Residue swaps in a minibinder against a YdcH family protein

The target is a YdcH family protein from Nitrospirota, or possibly one domain of it: MEREDRVIEMLRQKNWQFRHLEKLHGQLDQSLQEMTRRRVLTPQEEIQKKEFQKKKLAAKDEMTTMIRHFQMGEGADLKSARSNPPLSARGH

The starting design is an 89-residue minibinder: SVEIELSPEQLEALRRVFEQYAFPQKSSNVARALEILRRARRSGRITLDDDAMDVLFDISIEILVKSPGADTAELEAFLDAAYEAARRQ

Modelled complex:
Amino acid sequence: MEREDRVIEMLRQKNWQFRHLEKLHGQLDQSLQEMTRRRVLTPQEEIQKKEFQKKKLAAKDEMTTMIRHFQMGEGADLKSARSNPPLSARGH
Amino acid sequence: SVEIELSPEQLEALRRVFEQYAFPQKSSNVARALEILRRARRSGRITLDDDAMDVLFDISIEILVKSPGADTAELEAFLDAAYEAARRQ
Repeated sequence: MEREDRVIEMLRQKNWQFRHLEKLHGQLDQSLQEMTRRRVLTPQEEIQKKEFQKKKLAAKDEMTTMIRHFQMGEGADLKSARSNPPLSARGH
Repeated sequence: SVEIELSPEQLEALRRVFEQYAFPQKSSNVARALEILRRARRSGRITLDDDAMDVLFDISIEILVKSPGADTAELEAFLDAAYEAARRQ
């Protein structure tokens, strides 16, 4: 857990994609929390909520992949000898 | 830096979204974003350093979250292209 926190901080400083995903995830999370506080949503707002939930999950999944890749690829050195299929295989 | 190839159609759609949405709110960030897109219009490619990425993505995120609509599909296509280009790095 503390080791993962260090990787996250390094990604924030070195990787613009990670910063973008983290910002997107946080702003989607904030919007979802605000929708939940209202308790009553229009049908259009329900659709938007589902879309935001999907985007938030996708952003989280990508960040998790980047964290694991960073841990294995450089400082971890533990499994650097084994290559993984990189290609966050297209989006599904 | 990242190099992104966008069609003229994608560039125009992105430009229109930035002009219509963010211009009244943050003139300096919008001006930088529009300048980046203006240069890309000449070449059909966008070369983005870290500052340019932050500017374009901050505006894109703000639009995605606060102003859903038909134009978000083009923003999402742009973001996908940027992520793909970054993975090649």

The site is a mostly helical surface of the target, which the binder meets mainly with its third and fourth helices. At the start, binder Val2, Met53, Phe57, Tyr83 and Ala86 gather around target Trp16, and binder Ile61 lies further along, at target Leu24. Binder Asp54, Asp58 and Glu76 form salt bridges with target Arg19, Lys23 and Lys55, respectively. All structures and binding changes reported here are computed predictions, not observations. Each mutant is made from and compared with the baseline, the best design up to that point.

The first mutant swaps Met53 to Tyr and Tyr83 to Thr. Met53, in helix 3, rests on target Trp16, and Tyr83, in helix 4, contacts target Trp16, Gln17 and Leu21. With this pair, predicted binding gets worse. The mutant cannot be placed reliably on the target, so its contacts are unknown. Crowding at 53 or loss of the ring at 83 could be responsible, and neither swap is kept.

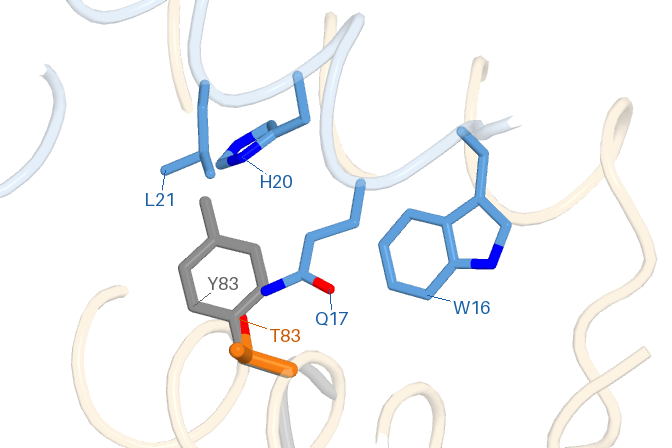
Tyr83 to Thr, overlaid on the baseline pose, with the old side chain in gray, the new one in orange and target Trp16, Gln17, His20 and Leu21 in blue. Each close-up shows one of several predicted models, with close polar atoms joined by dashes; only those that persist from model to model count as bonds in the text.

The next mutant swaps Phe57 to Lys and Ile61 to Thr, both in helix 3. Phe57 lies against target Trp16 and His20, and Ile61 against target Lys23, Leu24 and Gln27. The computed verdict is a loss, and the starting design stays. No dependable pose emerges. Both swaps remove hydrophobic surface, and lysine brings positive charge near target Arg19 and Lys23, so either could contribute.

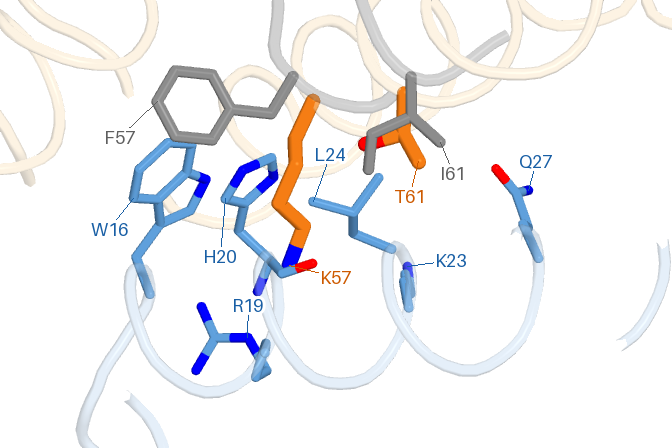
Phe57 to Lys and Ile61 to Thr, with target Trp16, Arg19, His20, Lys23, Leu24 and Gln27.

Tyr83 to Val, made alone, replaces the ring that meets target Trp16, Gln17 and Leu21. The swap makes predicted binding weaker and is dropped. The new contacts are uncertain, but a short, branched side chain probably cannot span this patch, which would also fit the earlier mutant carrying threonine here.

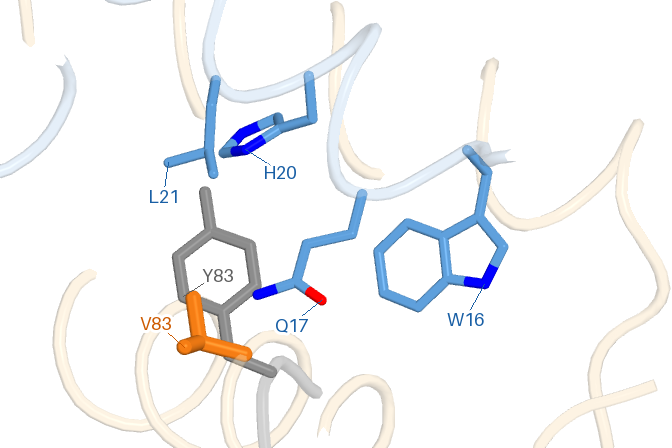
Tyr83 to Val, overlaid on the baseline pose, with target Trp16, Gln17, His20 and Leu21.

Phe57 to Asn puts a small amide in place of the ring lying on target Trp16 and His20. The predicted outcome is a more stable complex, and this mutant becomes the baseline. Asn57 keeps both contacts and adds a hydrogen bond to target His20. The binder shifts, and its Tyr83 leaves target Leu21. A compact, neutral, polar side chain may suit the neighboring histidine, whose ring can donate or accept hydrogen bonds.

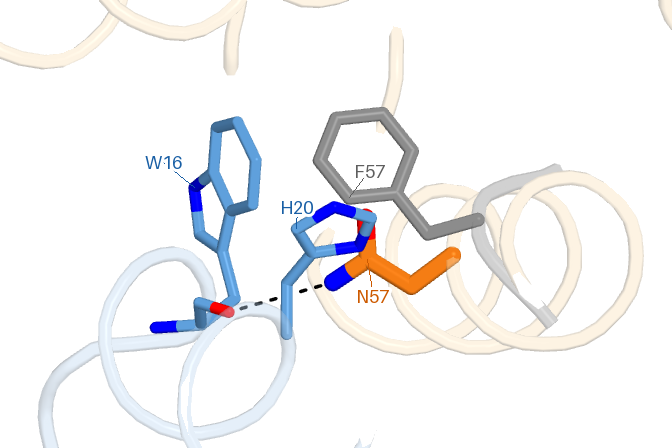
Phe57 to Asn, with target Trp16 and His20.

Ile61 to Thr is now made by itself. In the new baseline, Ile61 touches target His20, Lys23, Leu24 and Gln27. Once the binder acquires this swap, the complex is expected to be less stable, so isoleucine stays. The bound arrangement is unresolved, but a hydroxyl is probably a poor match for target Leu24 and the hydrocarbon stem of target Lys23.

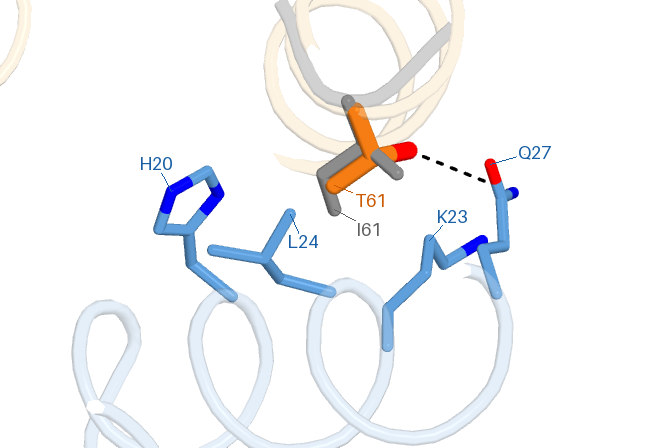
Ile61 to Thr, with target His20, Lys23, Leu24 and Gln27.

Ile61 to Phe places an aromatic ring among those same target residues. If the binder takes on this swap, its engagement with the target is predicted to be severely impaired, and the baseline holds. No trustworthy pose is found. Hydrophobicity alone seems insufficient here, and the rigid ring may be too large for the space between the helices.

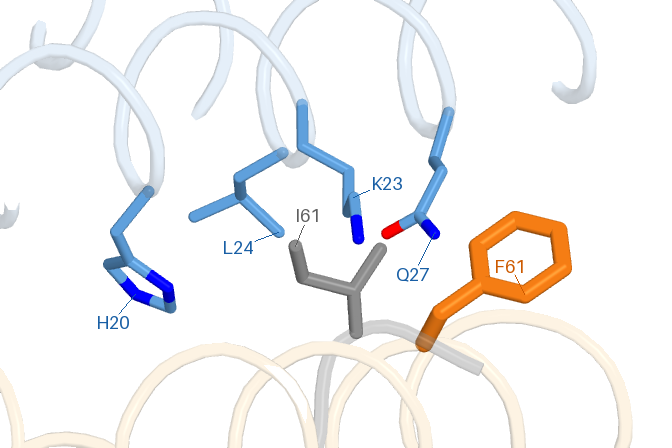
Ile61 to Phe, with target His20, Lys23, Leu24 and Gln27.

Ala86 to Trp enlarges a helix 4 residue that has no consistent target contact in this baseline. When it comes to this swap, predicted binding stays about where it was. The indole reaches target Asn15, Trp16 and Lys79, but these added contacts bring no clear benefit, and alanine is retained.

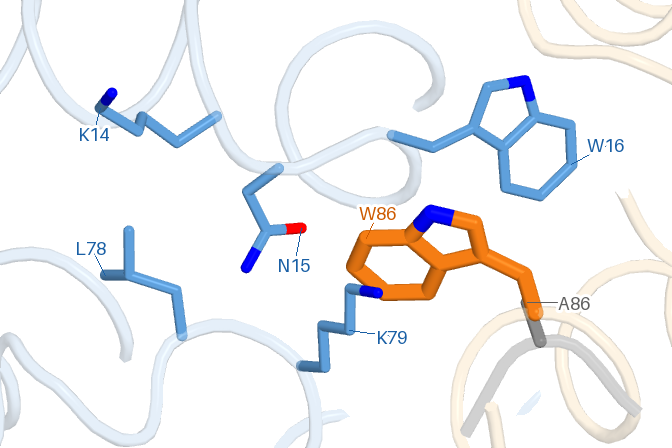
Ala86 to Trp, with the baseline binder overlaid on the mutant pose beside target Lys14, Asn15, Trp16, Leu78 and Lys79.

Another mutant combines Val2 to Thr, Met53 to Gln, Leu64 to Asn and Ala82 to Ile. Val2, in the first strand, now has no lasting contact with the target. Met53 and Ala82 lean on target Trp16 from helices 3 and 4, and Leu64, in helix 3, grazes target Phe52. The modelled verdict is a large loss, and all four are discarded. With no reliable pose, the cause cannot be assigned, although added polarity or crowding beside the target's aromatic rings is plausible.

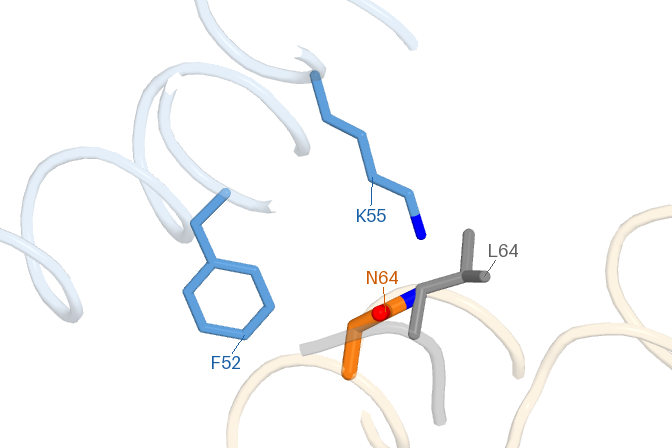
Leu64 to Asn, overlaid on the baseline pose, with target Phe52 and Lys55.

Asp54 to Phe replaces the helix 3 carboxylate that pairs with target Arg19. It makes predicted binding far weaker and is not kept. The binder's placement becomes uncertain. Phenylalanine cannot form the salt bridge, which is the likely cause, though this mutant does not separate lost charge from added bulk.

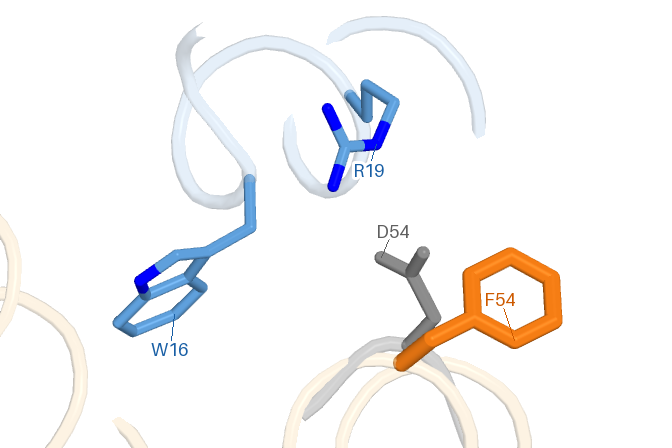
Asp54 to Phe, overlaid on the baseline pose, with target Trp16 and Arg19.

The next mutant carries Met53 to Phe, Asn57 to Gln, Pro68 to Met and Tyr83 to Phe. Met53, Asn57 and Tyr83 all touch target Trp16. The latter two also contact and hydrogen bond to target His20, and Tyr83 reaches target Gln17. Pro68, in a loop, just brushes target Gln48. The computed outcome is a greatly destabilized complex, leaving the baseline as it is. The new contacts are unknown. Removing the hydroxyl at 83 and lengthening the amide at 57 could disturb bonding to target His20, but no swap is isolated.

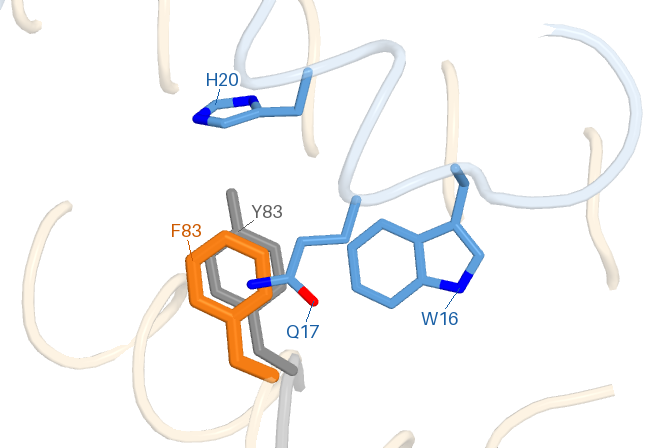
Tyr83 to Phe, overlaid on the baseline pose, with target Trp16, Gln17 and His20.

Ile61 to Val and Leu64 to Tyr change neighboring turns of helix 3. Ile61 sits against target His20, Lys23, Leu24 and Gln27, while Leu64 only skims target Phe52. Assuming the binder acquires both, the complex is predicted to be far more stable, and both enter the baseline. Val61 keeps target Lys23, Leu24 and Gln27, and Tyr64 lies against target Leu28, Phe52 and Lys55. As the pose shifts, binder Val2 and Leu48 meet target Trp16 and binder Asp50 hydrogen bonds to it, while binder Asn57 loses its hydrogen bond to target His20. The tyrosine plausibly covers a patch that leucine hardly reached, and valine stays nonpolar in less space, but their shares of the gain are unknown.

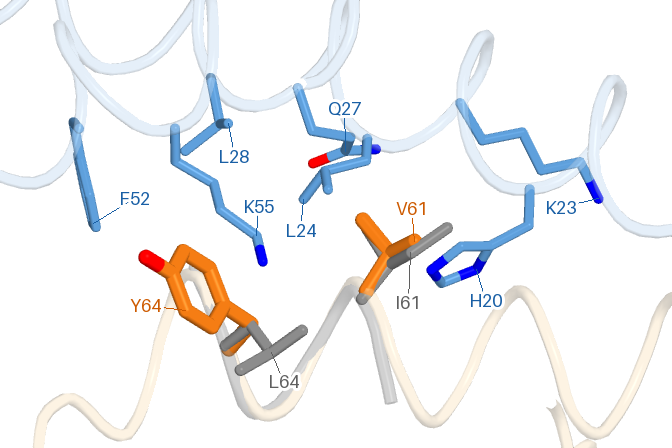
Ile61 to Val and Leu64 to Tyr, with target His20, Lys23, Leu24, Gln27, Leu28, Phe52 and Lys55.

Pro24 to Leu alters the binder's first helix at a position with no persistent target contact. If the binder takes on this swap, its engagement is expected to be enhanced, and the leucine is carried forward. It makes no regular contact either, so the interface does not explain the gain. Leucine favors helices more than proline does and may steady the binder's own fold.

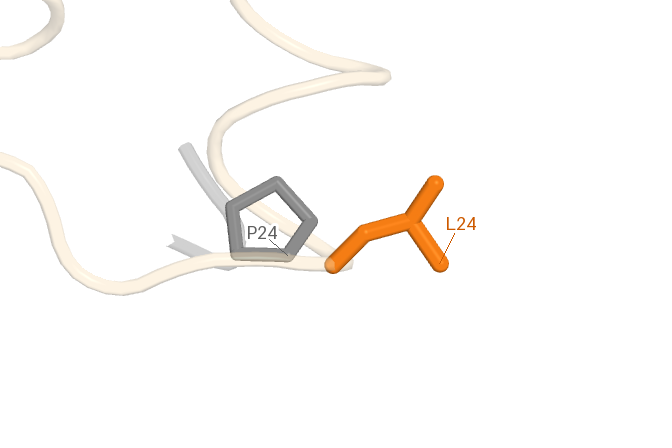
Pro24 to Leu, with the earlier binder overlaid on the mutant pose and no target residue near enough to draw.

Another mutant swaps Arg15 to Ile, Asn29 to Glu, Glu62 to Asp and Leu75 to Val, one in each of the binder's four helices. None of the old residues contacts the target consistently. With this set, predicted binding gets better, and all four join the baseline. Only Asp62 reaches the target, lightly touching its Gln27. The pose moves again: binder Asn57 regains contact with target Trp16 and its hydrogen bond to target His20, and binder Met53 gains a backbone hydrogen bond to target Trp16. Binder Val2, Leu48 and Asp50 give up their contacts with that tryptophan. The benefit may come indirectly from this reseating and cannot be credited to one swap.

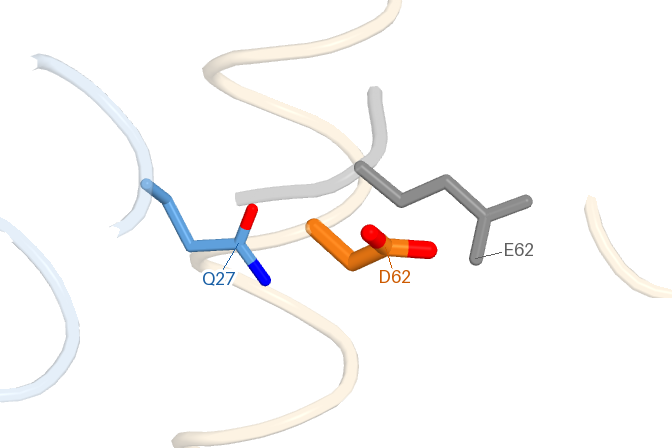
Glu62 to Asp, with target Gln27.

Asp54 to Ala trims the binder's partner for target Arg19 to a methyl group. The predicted verdict is a large loss, so aspartate stays. No reliable pose is obtained. Because small alanine and bulky phenylalanine both fare badly here, the missing salt bridge is a likelier explanation than crowding.

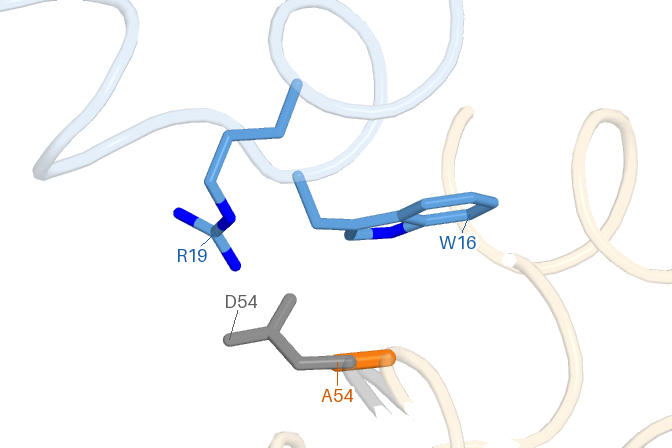
Asp54 to Ala, with target Trp16 and Arg19.

Ala86 to Leu enlarges a residue that, in the current pose, rests on target Trp16. The swap makes modelled binding far weaker and is dropped. Leu86 still touches the tryptophan, but binder Tyr83 no longer does. Further away, binder Pro68 leaves target Gln48, and binder Tyr64 loses target Phe52 while gaining a hydrogen bond to target Lys55. Size alone is an unlikely explanation, since tryptophan is tolerated at 86 in an earlier baseline. Leucine's branched shape may fit this particular pose poorly and disturb packing elsewhere.

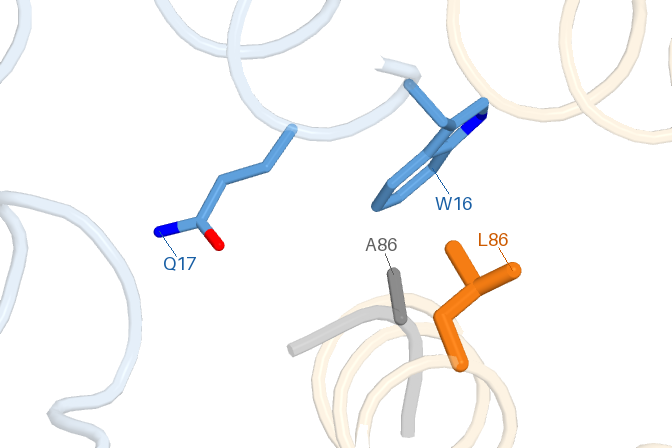
Ala86 to Leu, with target Trp16 and Gln17.

Asn57 to Leu and Ala82 to Met change two binder residues that contact target Trp16, with Asn57 also touching and hydrogen bonding to target His20. The predicted outcome is a much less stable complex, and neither swap is kept. Leu57 still touches both target residues and Met82 meets the tryptophan, but the hydrogen bond at 57 is gone. Binder Met53 also loses its backbone hydrogen bond to target Trp16, and binder Tyr64 and Val65 part from target Leu24 and Leu28, respectively. Lost polarity at 57, extra bulk at 82 or both may unsettle helix 3.

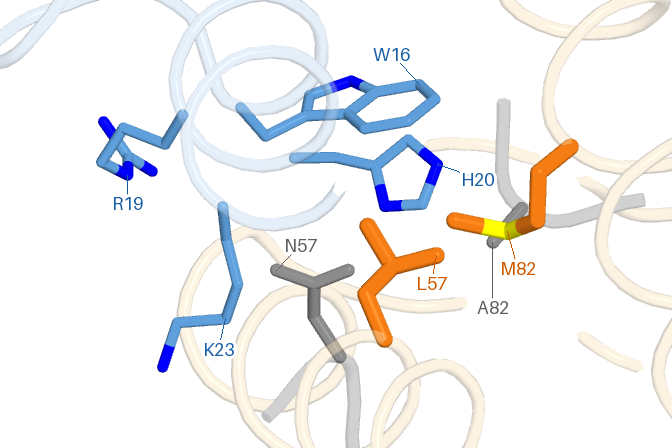
Asn57 to Leu and Ala82 to Met, with target Trp16, Arg19, His20 and Lys23.

The best design overall carries Arg15 to Ile, Pro24 to Leu, Asn29 to Glu, Phe57 to Asn, Ile61 to Val, Glu62 to Asp, Leu64 to Tyr and Leu75 to Val. It is predicted to bind far better than the starting design, and its interface is modelled with confidence.

Its sequence is: SVEIELSPEQLEALIRVFEQYAFLQKSSEVARALEILRRARRSGRITLDDDAMDVLNDISVDIYVKSPGADTAEVEAFLDAAYEAARRQ

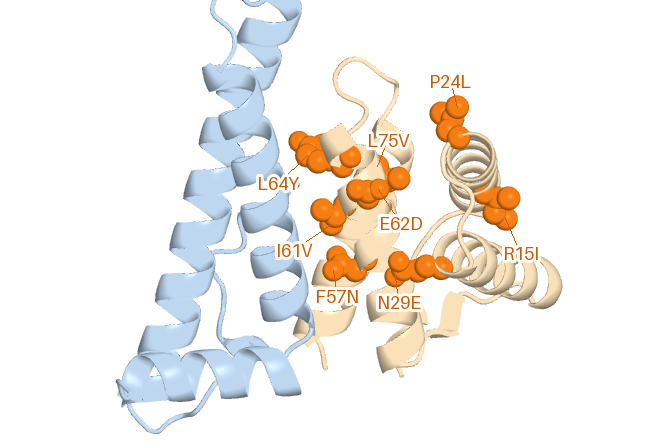
The whole final complex, with the target in pale blue, the binder in pale orange and side chains that differ from the start as orange spheres.

The predictions favor a binder whose third helix matches the changing chemistry along this target. Acidic residues face the basic ones, with binder Asp50 and Asp54 at target Arg19 and binder Asp58 at target Lys23, although only Asp54 is tested directly. At binder position 57, beside target Trp16 and His20, asparagine is preferred to phenylalanine. Position 61 suits a modest aliphatic side chain against target Leu24, and valine there does well together with tyrosine at 64, which finally contacts target Leu24, Phe52, Lys55 and Leu87. In helix 4, the favored design keeps Tyr83 across target Trp16, Gln17, His20, Leu21 and Pro86, with alanines at 82 and 86 beside the target tryptophan. Swaps away from the interface, such as leucine for the binder's Pro24, can also help.

The predictions argue against removing the binder's acid at 54, placing threonine or phenylalanine at 61, shortening Tyr83 or putting leucine at 86. Every mutant that changes Met53 or enlarges Ala82 also fares worse, though always alongside other swaps, so those positions call for caution on weaker evidence.